The target is the archaeal NIF system FeS cluster assembly NifU N-terminal domain-containing protein.

Target sequence: MSLDLYAEDLVANYEHPHNRKNMSDCDSSSHEYNTTCGDDITVYIKVKDGKISDISFDGSGCAISVGTASKLTDAIKGKSVSEIESLGFDFIVDLIGIDPGPARAKCATISLKALKHAVFIYEHKKPDSETERL

Starting minibinder sequence: SPETFEERKARNRRDIRRELIEEKGLSEEAADTIVQAMKDYGVFDMDQKTYELYALLVGFMAGQPGKSEEAIIAIVRRFLKRMAEDDQ

This is the structural model for those sequences.
Amino acid sequence: MSLDLYAEDLVANYEHPHNRKNMSDCDSSSHEYNTTCGDDITVYIKVKDGKISDISFDGSGCAISVGTASKLTDAIKGKSVSEIESLGFDFIVDLIGIDPGPARAKCATISLKALKHAVFIYEHKKPDSETERL
Amino acid sequence: SPETFEERKARNRRDIRRELIEEKGLSEEAADTIVQAMKDYGVFDMDQKTYELYALLVGFMAGQPGKSEEAIIAIVRRFLKRMAEDDQ
Repeated sequence: MSLDLYAEDLVANYEHPHNRKNMSDCDSSSHEYNTTCGDDITVYIKVKDGKISDISFDGSGCAISVGTASKLTDAIKGKSVSEIESLGFDFIVDLIGIDPGPARAKCATISLKALKHAVFIYEHKKPDSETERL
Repeated sequence: SPETFEERKARNRRDIRRELIEEKGLSEEAADTIVQAMKDYGVFDMDQKTYELYALLVGFMAGQPGKSEEAIIAIVRRFLKRMAEDDQ
């Protein structure tokens, strides 16, 4: 996929986010806030047979954080919770097709951080250091 | 004092031009071409959040190694043209 198509797709996901809604009957959720952009993202998950059976996000943020959350929530449906624990910054770069750079890294990863926290909460585990660095 | 809309647009034009030249290494002519394309497609008239996404993406496209300035300009123009068509 060419760069202009990745860019177009990210803008489309910002303007028309997928999976943006509350989920009152979720199995787990987590809220993340970052001071870089003032982003405020909550991710909700349902788990069946150790895999994500449903996912949504809500909140507010800059265009990269919302656009990335939209793409992330589509991409991780059906993944095992153990796979999600191992995801990091490189997964986000591959997902959105751009490297946001150090100034925007936390904006780009906030939804993944919320997702990983929700998974650790579901499993009754403490987050690893990699997740806290997001 | 608060920045006016016109002052913000002027700052945004100066900042992206500087980035394209100083950080991405484009010639002044290539940077001016890209900035003019952004202007022609109304990018500087967008709300600041949307502008910042477009500027991020243009900077990323311009920073790709191994591409000529002509290729970079073409990629940026295709992106901007598609976005303008989607708004209709």

Nothing here has been measured: all structures and effects on binding are computed predictions.

## Candidate 1: Leu53Trp

The starting design is the first baseline. Its Leu53, in helix 3, nestles among the target's Leu10, Val11, Tyr14 and Ala63. Does the Leu53Trp variant hold the target more tightly?

Seemingly not; its predicted grip loosens sharply. No reliable complex emerges, perhaps because tryptophan is too bulky for this hydrophobic patch.

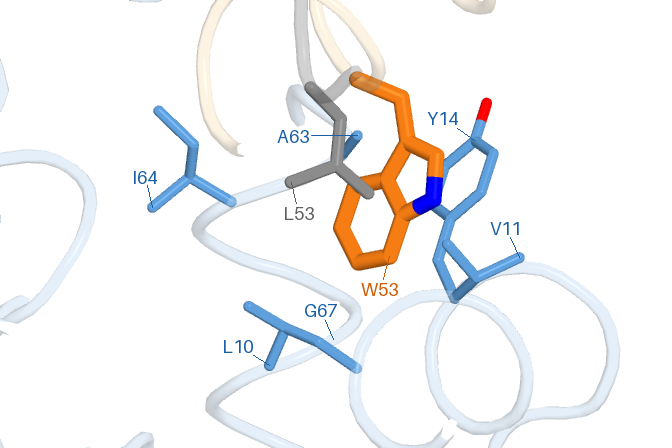
Leu53Trp beside target Leu10, Val11, Tyr14 and Ala63, with the old side chain gray, the new one orange and target residues blue. Only one of the repeated predictions is pictured each time, with dashes for its possible hydrogen bonds; a bond that most other predictions lack is treated as absent in the text.

## Candidate 2: Glu52Leu+Gln64Phe

The binder's Glu52 grazes target Arg104, while its loop residue Gln64 rests on target Leu3. Is Glu52Leu+Gln64Phe predicted to bind more strongly?

No, it appears to bind far more weakly, and its placement is uncertain. Both mutations make a polar position greasy, and either could be responsible.

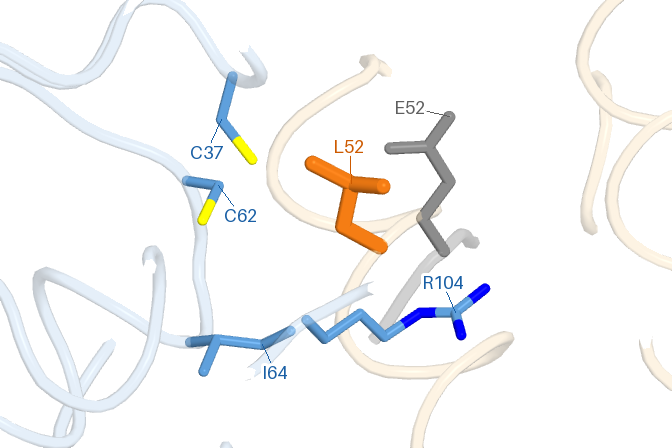
Glu52Leu with target Cys37, Cys62, Ile64 and Arg104.

## Candidate 3: Leu53Trp+Met61Leu

Binder Leu53 sits in the patch around target Val11, and binder Met61 touches target Leu3. What does Leu53Trp+Met61Leu do to affinity?

It greatly reduces predicted affinity, leaving no dependable pose. Leu53Trp alone is already very costly, so this says little about Met61Leu except that it offers no rescue.

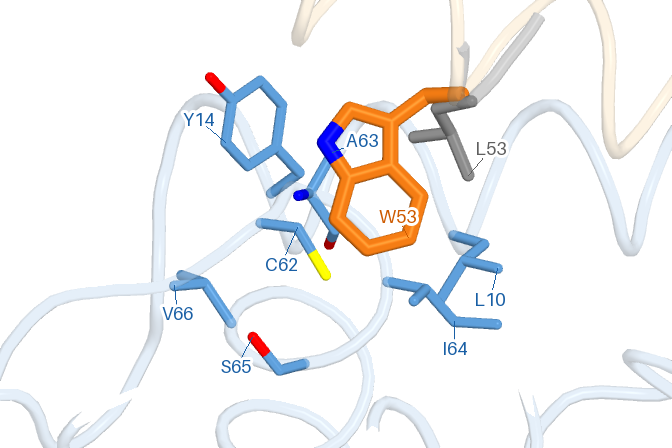
Leu53Trp, overlaid on the baseline pose, with target Leu10, Tyr14, Ala63 and Ile64.

## Candidate 4: Glu52Arg+Phe79Tyr

Binder Glu52 lies at the edge of target Arg104, and Phe79, in binder helix 4, covers target Asp4, Ala7, Glu8 and Val11. Does Glu52Arg+Phe79Tyr tighten the hold?

Seemingly not; the modelled hold is much looser, with no settled arrangement. Repulsion from target Arg104 or burial of the tyrosine hydroxyl could contribute, but the pair cannot separate them.

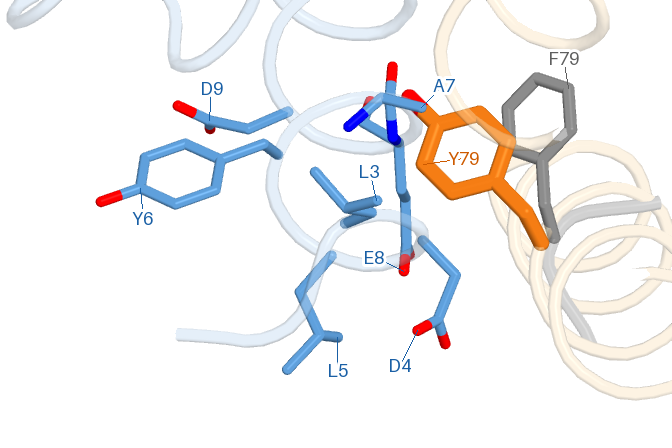
Phe79Tyr, overlaid on the baseline pose, with target Asp4, Ala7 and Glu8.

## Candidate 5: Tyr54Ile

Tyr54, in binder helix 3, leans on target Val11. Is the Tyr54Ile variant expected to bind more strongly?

No, binding is predicted to be far weaker, and the contacts cannot be read reliably. Isoleucine is hydrophobic but shorter and branched near the backbone, so the ring's reach or shape may matter.

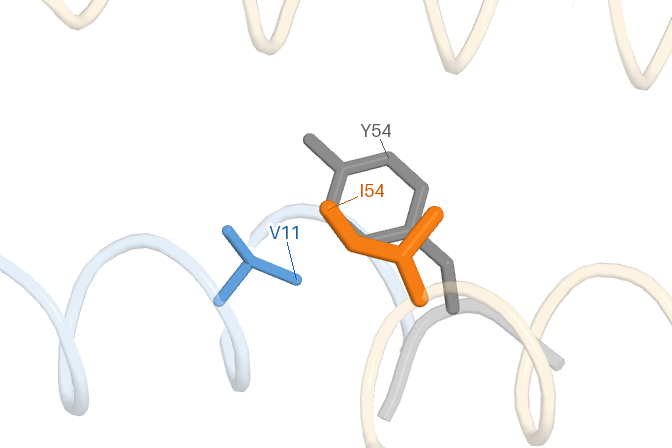
Tyr54Ile next to target Val11.

## Candidate 6: Arg78Ala

Arg78, in binder helix 4, lies against target Asp4 and forms a salt bridge with it. How does Arg78Ala affect affinity?

It lowers computed affinity, and the binding position becomes unclear. Alanine has neither the length nor the charge to engage the aspartate, which plausibly explains the loss.

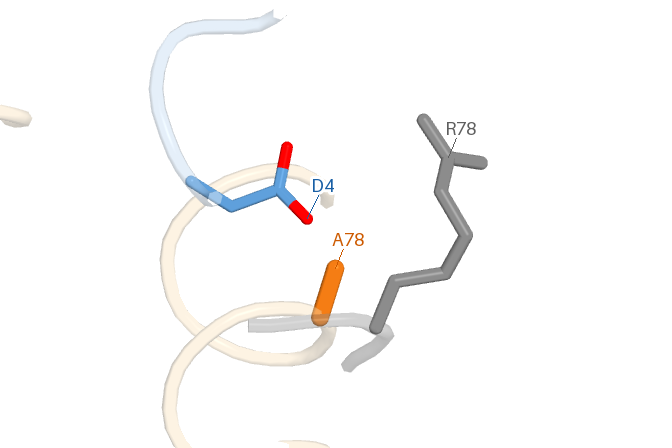
Arg78Ala next to target Asp4.

## Candidate 7: Gln64Lys+Ile75Leu

The binder's Gln64 and Ile75 touch target Leu3 and Asp4, respectively. Does the Gln64Lys+Ile75Leu variant grip more firmly?

Apparently not; its predicted grip loosens. Without a trustworthy pose, the contacts cannot tell us whether the added charge, the shifted branching or both are responsible.

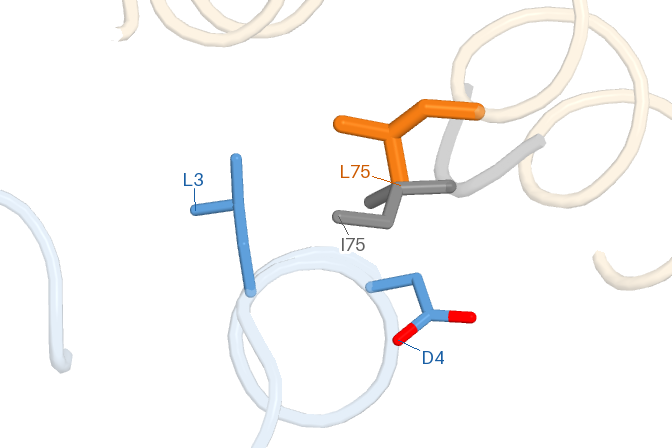
Ile75Leu with target Leu3 and Asp4.

## Candidate 8: Gln64Asp

Gln64 reaches target Leu3 from the loop between binder helices 3 and 4. Is Gln64Asp predicted to strengthen binding?

No, binding appears comparable, so the mutation is not kept. Aspartate still touches target Leu3. Elsewhere, binder Leu56 gains contact with target Arg104, and binder Arg78 loses its packing against target Asp4. The loop seems to tolerate a shorter, acidic side chain.

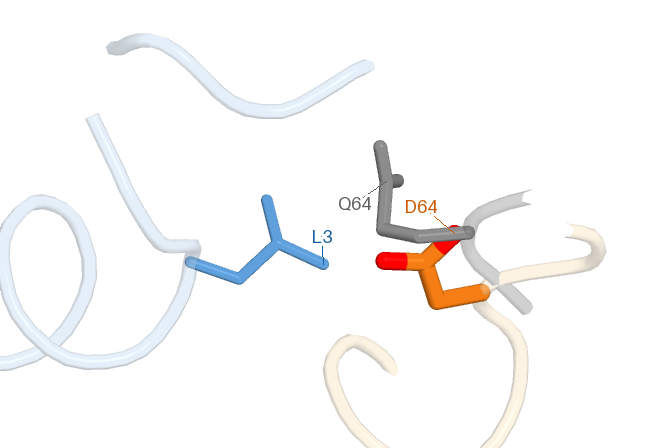
Gln64Asp next to target Leu3.

## Candidate 9: Arg82Ile

Arg82, in binder helix 4, lies across target Leu5 and Glu8, pairing its charge with the glutamate. What does Arg82Ile do to affinity?

It cuts predicted affinity steeply, and no convincing complex forms. A short, branched hydrocarbon is probably a poor partner for this acidic stretch of target helix.

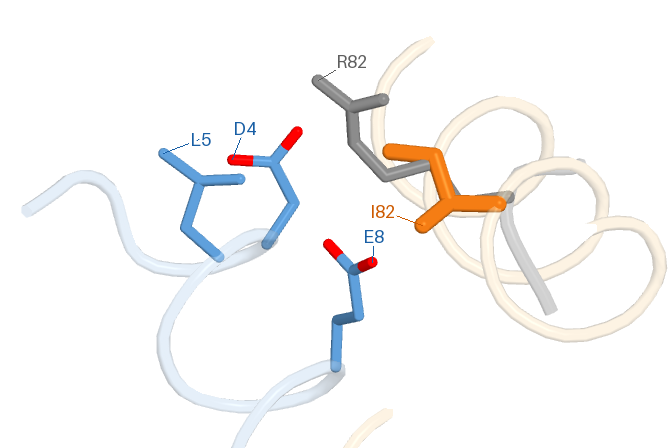
Arg82Ile with target Asp4, Leu5 and Glu8.

## Candidate 10: Leu56Ala

Leu56, in binder helix 3, meets target Ile64. Does the Leu56Ala variant hold on more tightly?

Seemingly not; its modelled grip stays similar, and the baseline stands. Alanine touches target Arg104 instead, while binder Phe60 leaves target Leu3 and picks up Ile64, Pro100 and Arg104. That rearrangement may offset the lost packing.

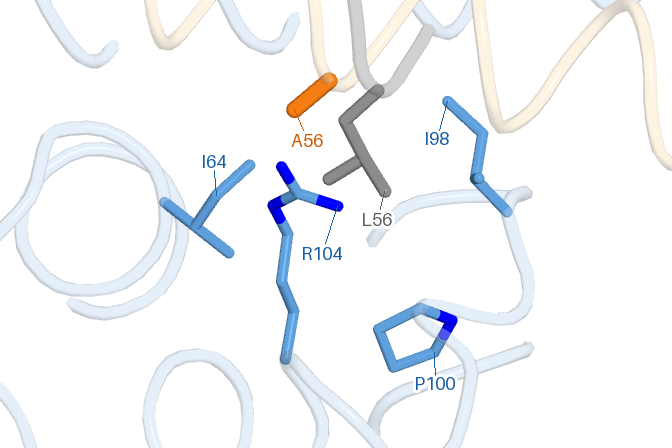
Leu56Ala with target Ile64, Ile98, Pro100 and Arg104.

## Candidate 11: Ile75Met+Asp87Arg

In binder helix 4, Ile75 touches target Asp4, and Asp87 sits near the similarly negative target Glu15. Is Ile75Met+Asp87Arg predicted to bind more strongly?

Yes, it appears to, and it becomes the baseline. Met75 reaches target Leu3 as well as Asp4. Arg87 finds no steady partner here, but the like-charge pairing is gone. Some packing is lost elsewhere, including binder Phe60 against target Asp99. Longer reach, relief of repulsion or both could explain the gain.

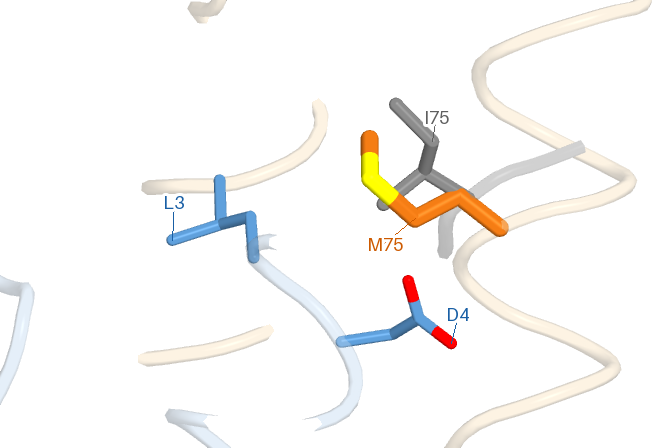
Ile75Met with target Leu3 and Asp4.

## Candidate 12: Leu53Thr+Leu56Ala

In the new baseline, binder Leu53 contacts target Val11, Tyr14 and Ala63, and binder Leu56 contacts target Ile64. What happens to affinity with Leu53Thr+Leu56Ala?

Computed affinity falls a long way. Thr53 keeps only target Ala63, and Ala56 has no lasting contact. Shrinking both leucines probably removes too much hydrophobic packing. Leu56Ala is tolerated on the earlier baseline, but Leu53Thr is not tested alone.

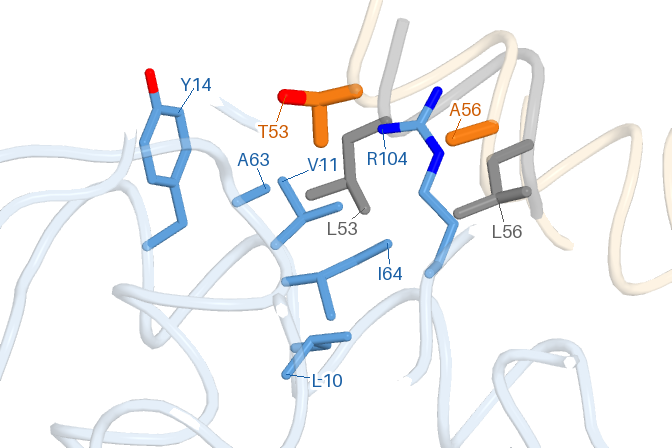
Leu53Thr+Leu56Ala with target Val11, Tyr14, Ala63 and Ile64.

## Candidate 13: Arg82Lys

Binder Arg82 still spans target Leu5 and Glu8, with a salt bridge to the latter. Does Arg82Lys give a tighter grip?

Seemingly not; the predicted grip is about the same, and arginine stays. Lysine rests against target Glu8 without the salt bridge or the Leu5 contact. Taken with Arg82Ile, this suggests that a long, positive side chain matters more than that particular bridge.

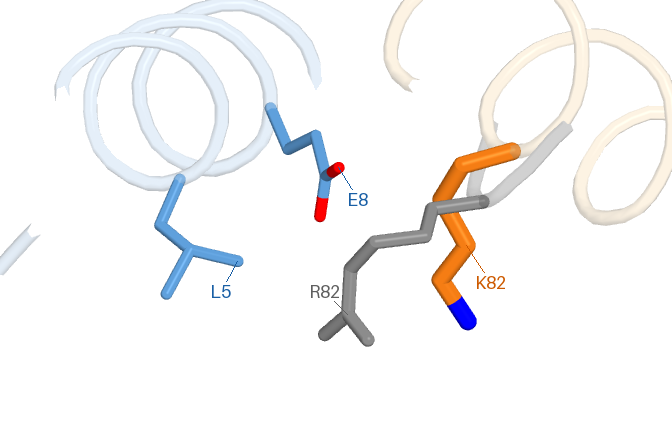
Arg82Lys with target Leu5 and Glu8.

## Candidate 14: Leu56Phe

Binder Leu56 has target Ile64 as its packing partner. Is the Leu56Phe variant predicted to bind more strongly?

Yes, it appears to bind far more strongly, and the mutation joins the baseline. The ring keeps target Ile64 and extends to the target's loop residues Ile98, Pro100 and Arg104, while binder Phe60 regains target Asp99. Phenylalanine probably fills space that leucine leaves open, which would also explain why trimming leucine to alanine changes little.

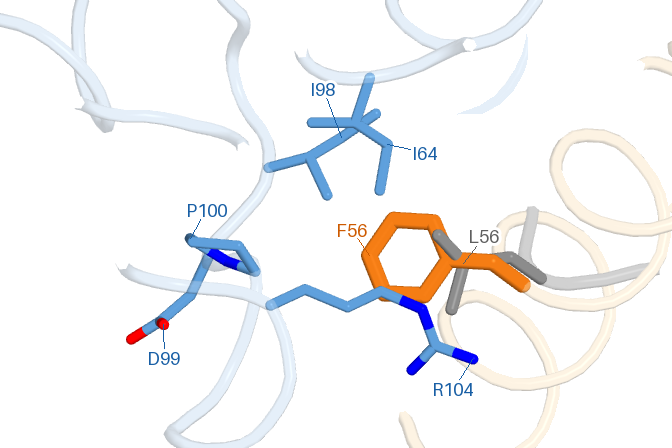
Leu56Phe with target Ile64, Ile98, Pro100 and Arg104.

## Candidate 15: Phe79Tyr

Binder Phe79 now lies over target Ala7, Glu8 and Val11. What does Phe79Tyr alone do to affinity?

It sharply reduces modelled affinity, and the binder can no longer be placed with confidence. The only addition is a hydroxyl, which may crowd the target helix or be buried without a hydrogen-bond partner.

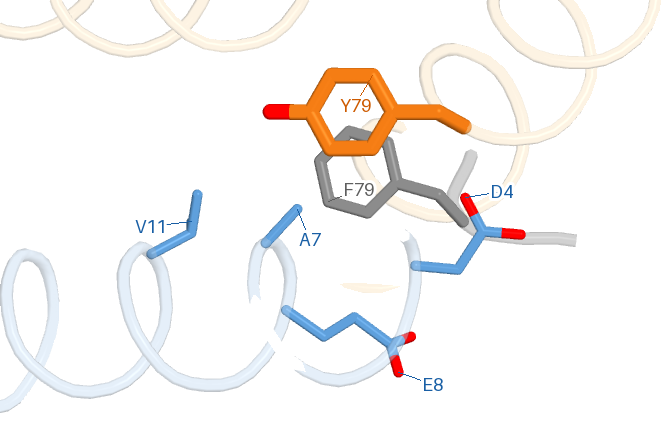
Phe79Tyr with target Asp4, Ala7, Glu8 and Val11.

## Candidate 16: Phe60Ala

Binder Phe60, a helical turn from Phe56, presses against target Leu3, Ile98 and Asp99. Does the Phe60Ala variant hold the target more tightly?

Seemingly yes; its predicted grip is much tighter, and the mutation is kept. Ala60 only brushes target Leu3 and Ile98, and binder Arg82 loses touch with target Leu5, so the contacts do not explain the gain. One possibility is that removing the ring relieves crowding beside Phe56.

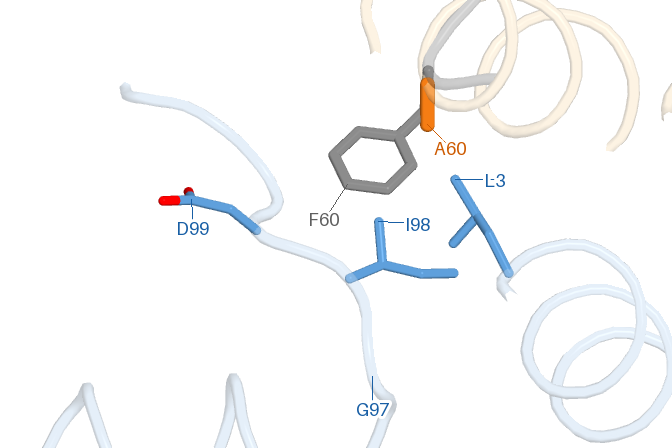
Phe60Ala with target Leu3, Gly97, Ile98 and Asp99.

## What the target wants from a binder

The best design in the series carries Leu56Phe+Phe60Ala+Ile75Met+Asp87Arg. It is predicted to bind far more strongly than the start, with a confidently modelled interface.

Final sequence: SPETFEERKARNRRDIRRELIEEKGLSEEAADTIVQAMKDYGVFDMDQKTYELYAFLVGAMAGQPGKSEEAIIAMVRRFLKRMAEDRQ

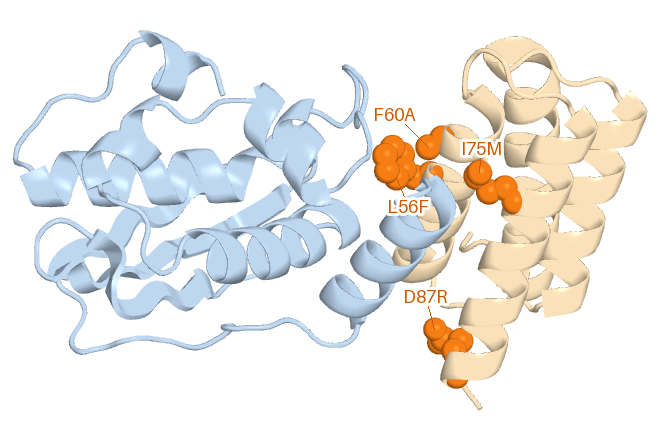
The final complex, with the target pale blue, the binder pale orange and side chains that differ from the start as orange spheres.

The predictions favor a closely fitted hydrophobic face against the target's N-terminal helix. Binder Leu53, Tyr54, Leu57, Phe79 and Met83 together cover target Ala7, Leu10, Val11 and Tyr14, while binder Lys49 hydrogen-bonds to the backbone of target Gly61. They also favor phenylalanine at binder position 56, spanning target Ile64 and the loop around Pro100, with a small residue at binder position 60. That alanine is tested only alongside Phe56.

Along binder helix 4, the predictions favor long, positive side chains facing the target's acids. In the final model, Arg78 pairs with target Asp4, Arg82 with target Asp4 and Glu8, and Arg87 with target Glu15. The benefit of Arg87 cannot be separated from that of binder Met75, which rests on target Asp4.

On the binder, the predictions argue against tryptophan at 53, shrinking 53 and 56 together, isoleucine at 54, a hydroxyl on the ring at 79, and short, uncharged replacements at 78 or 82.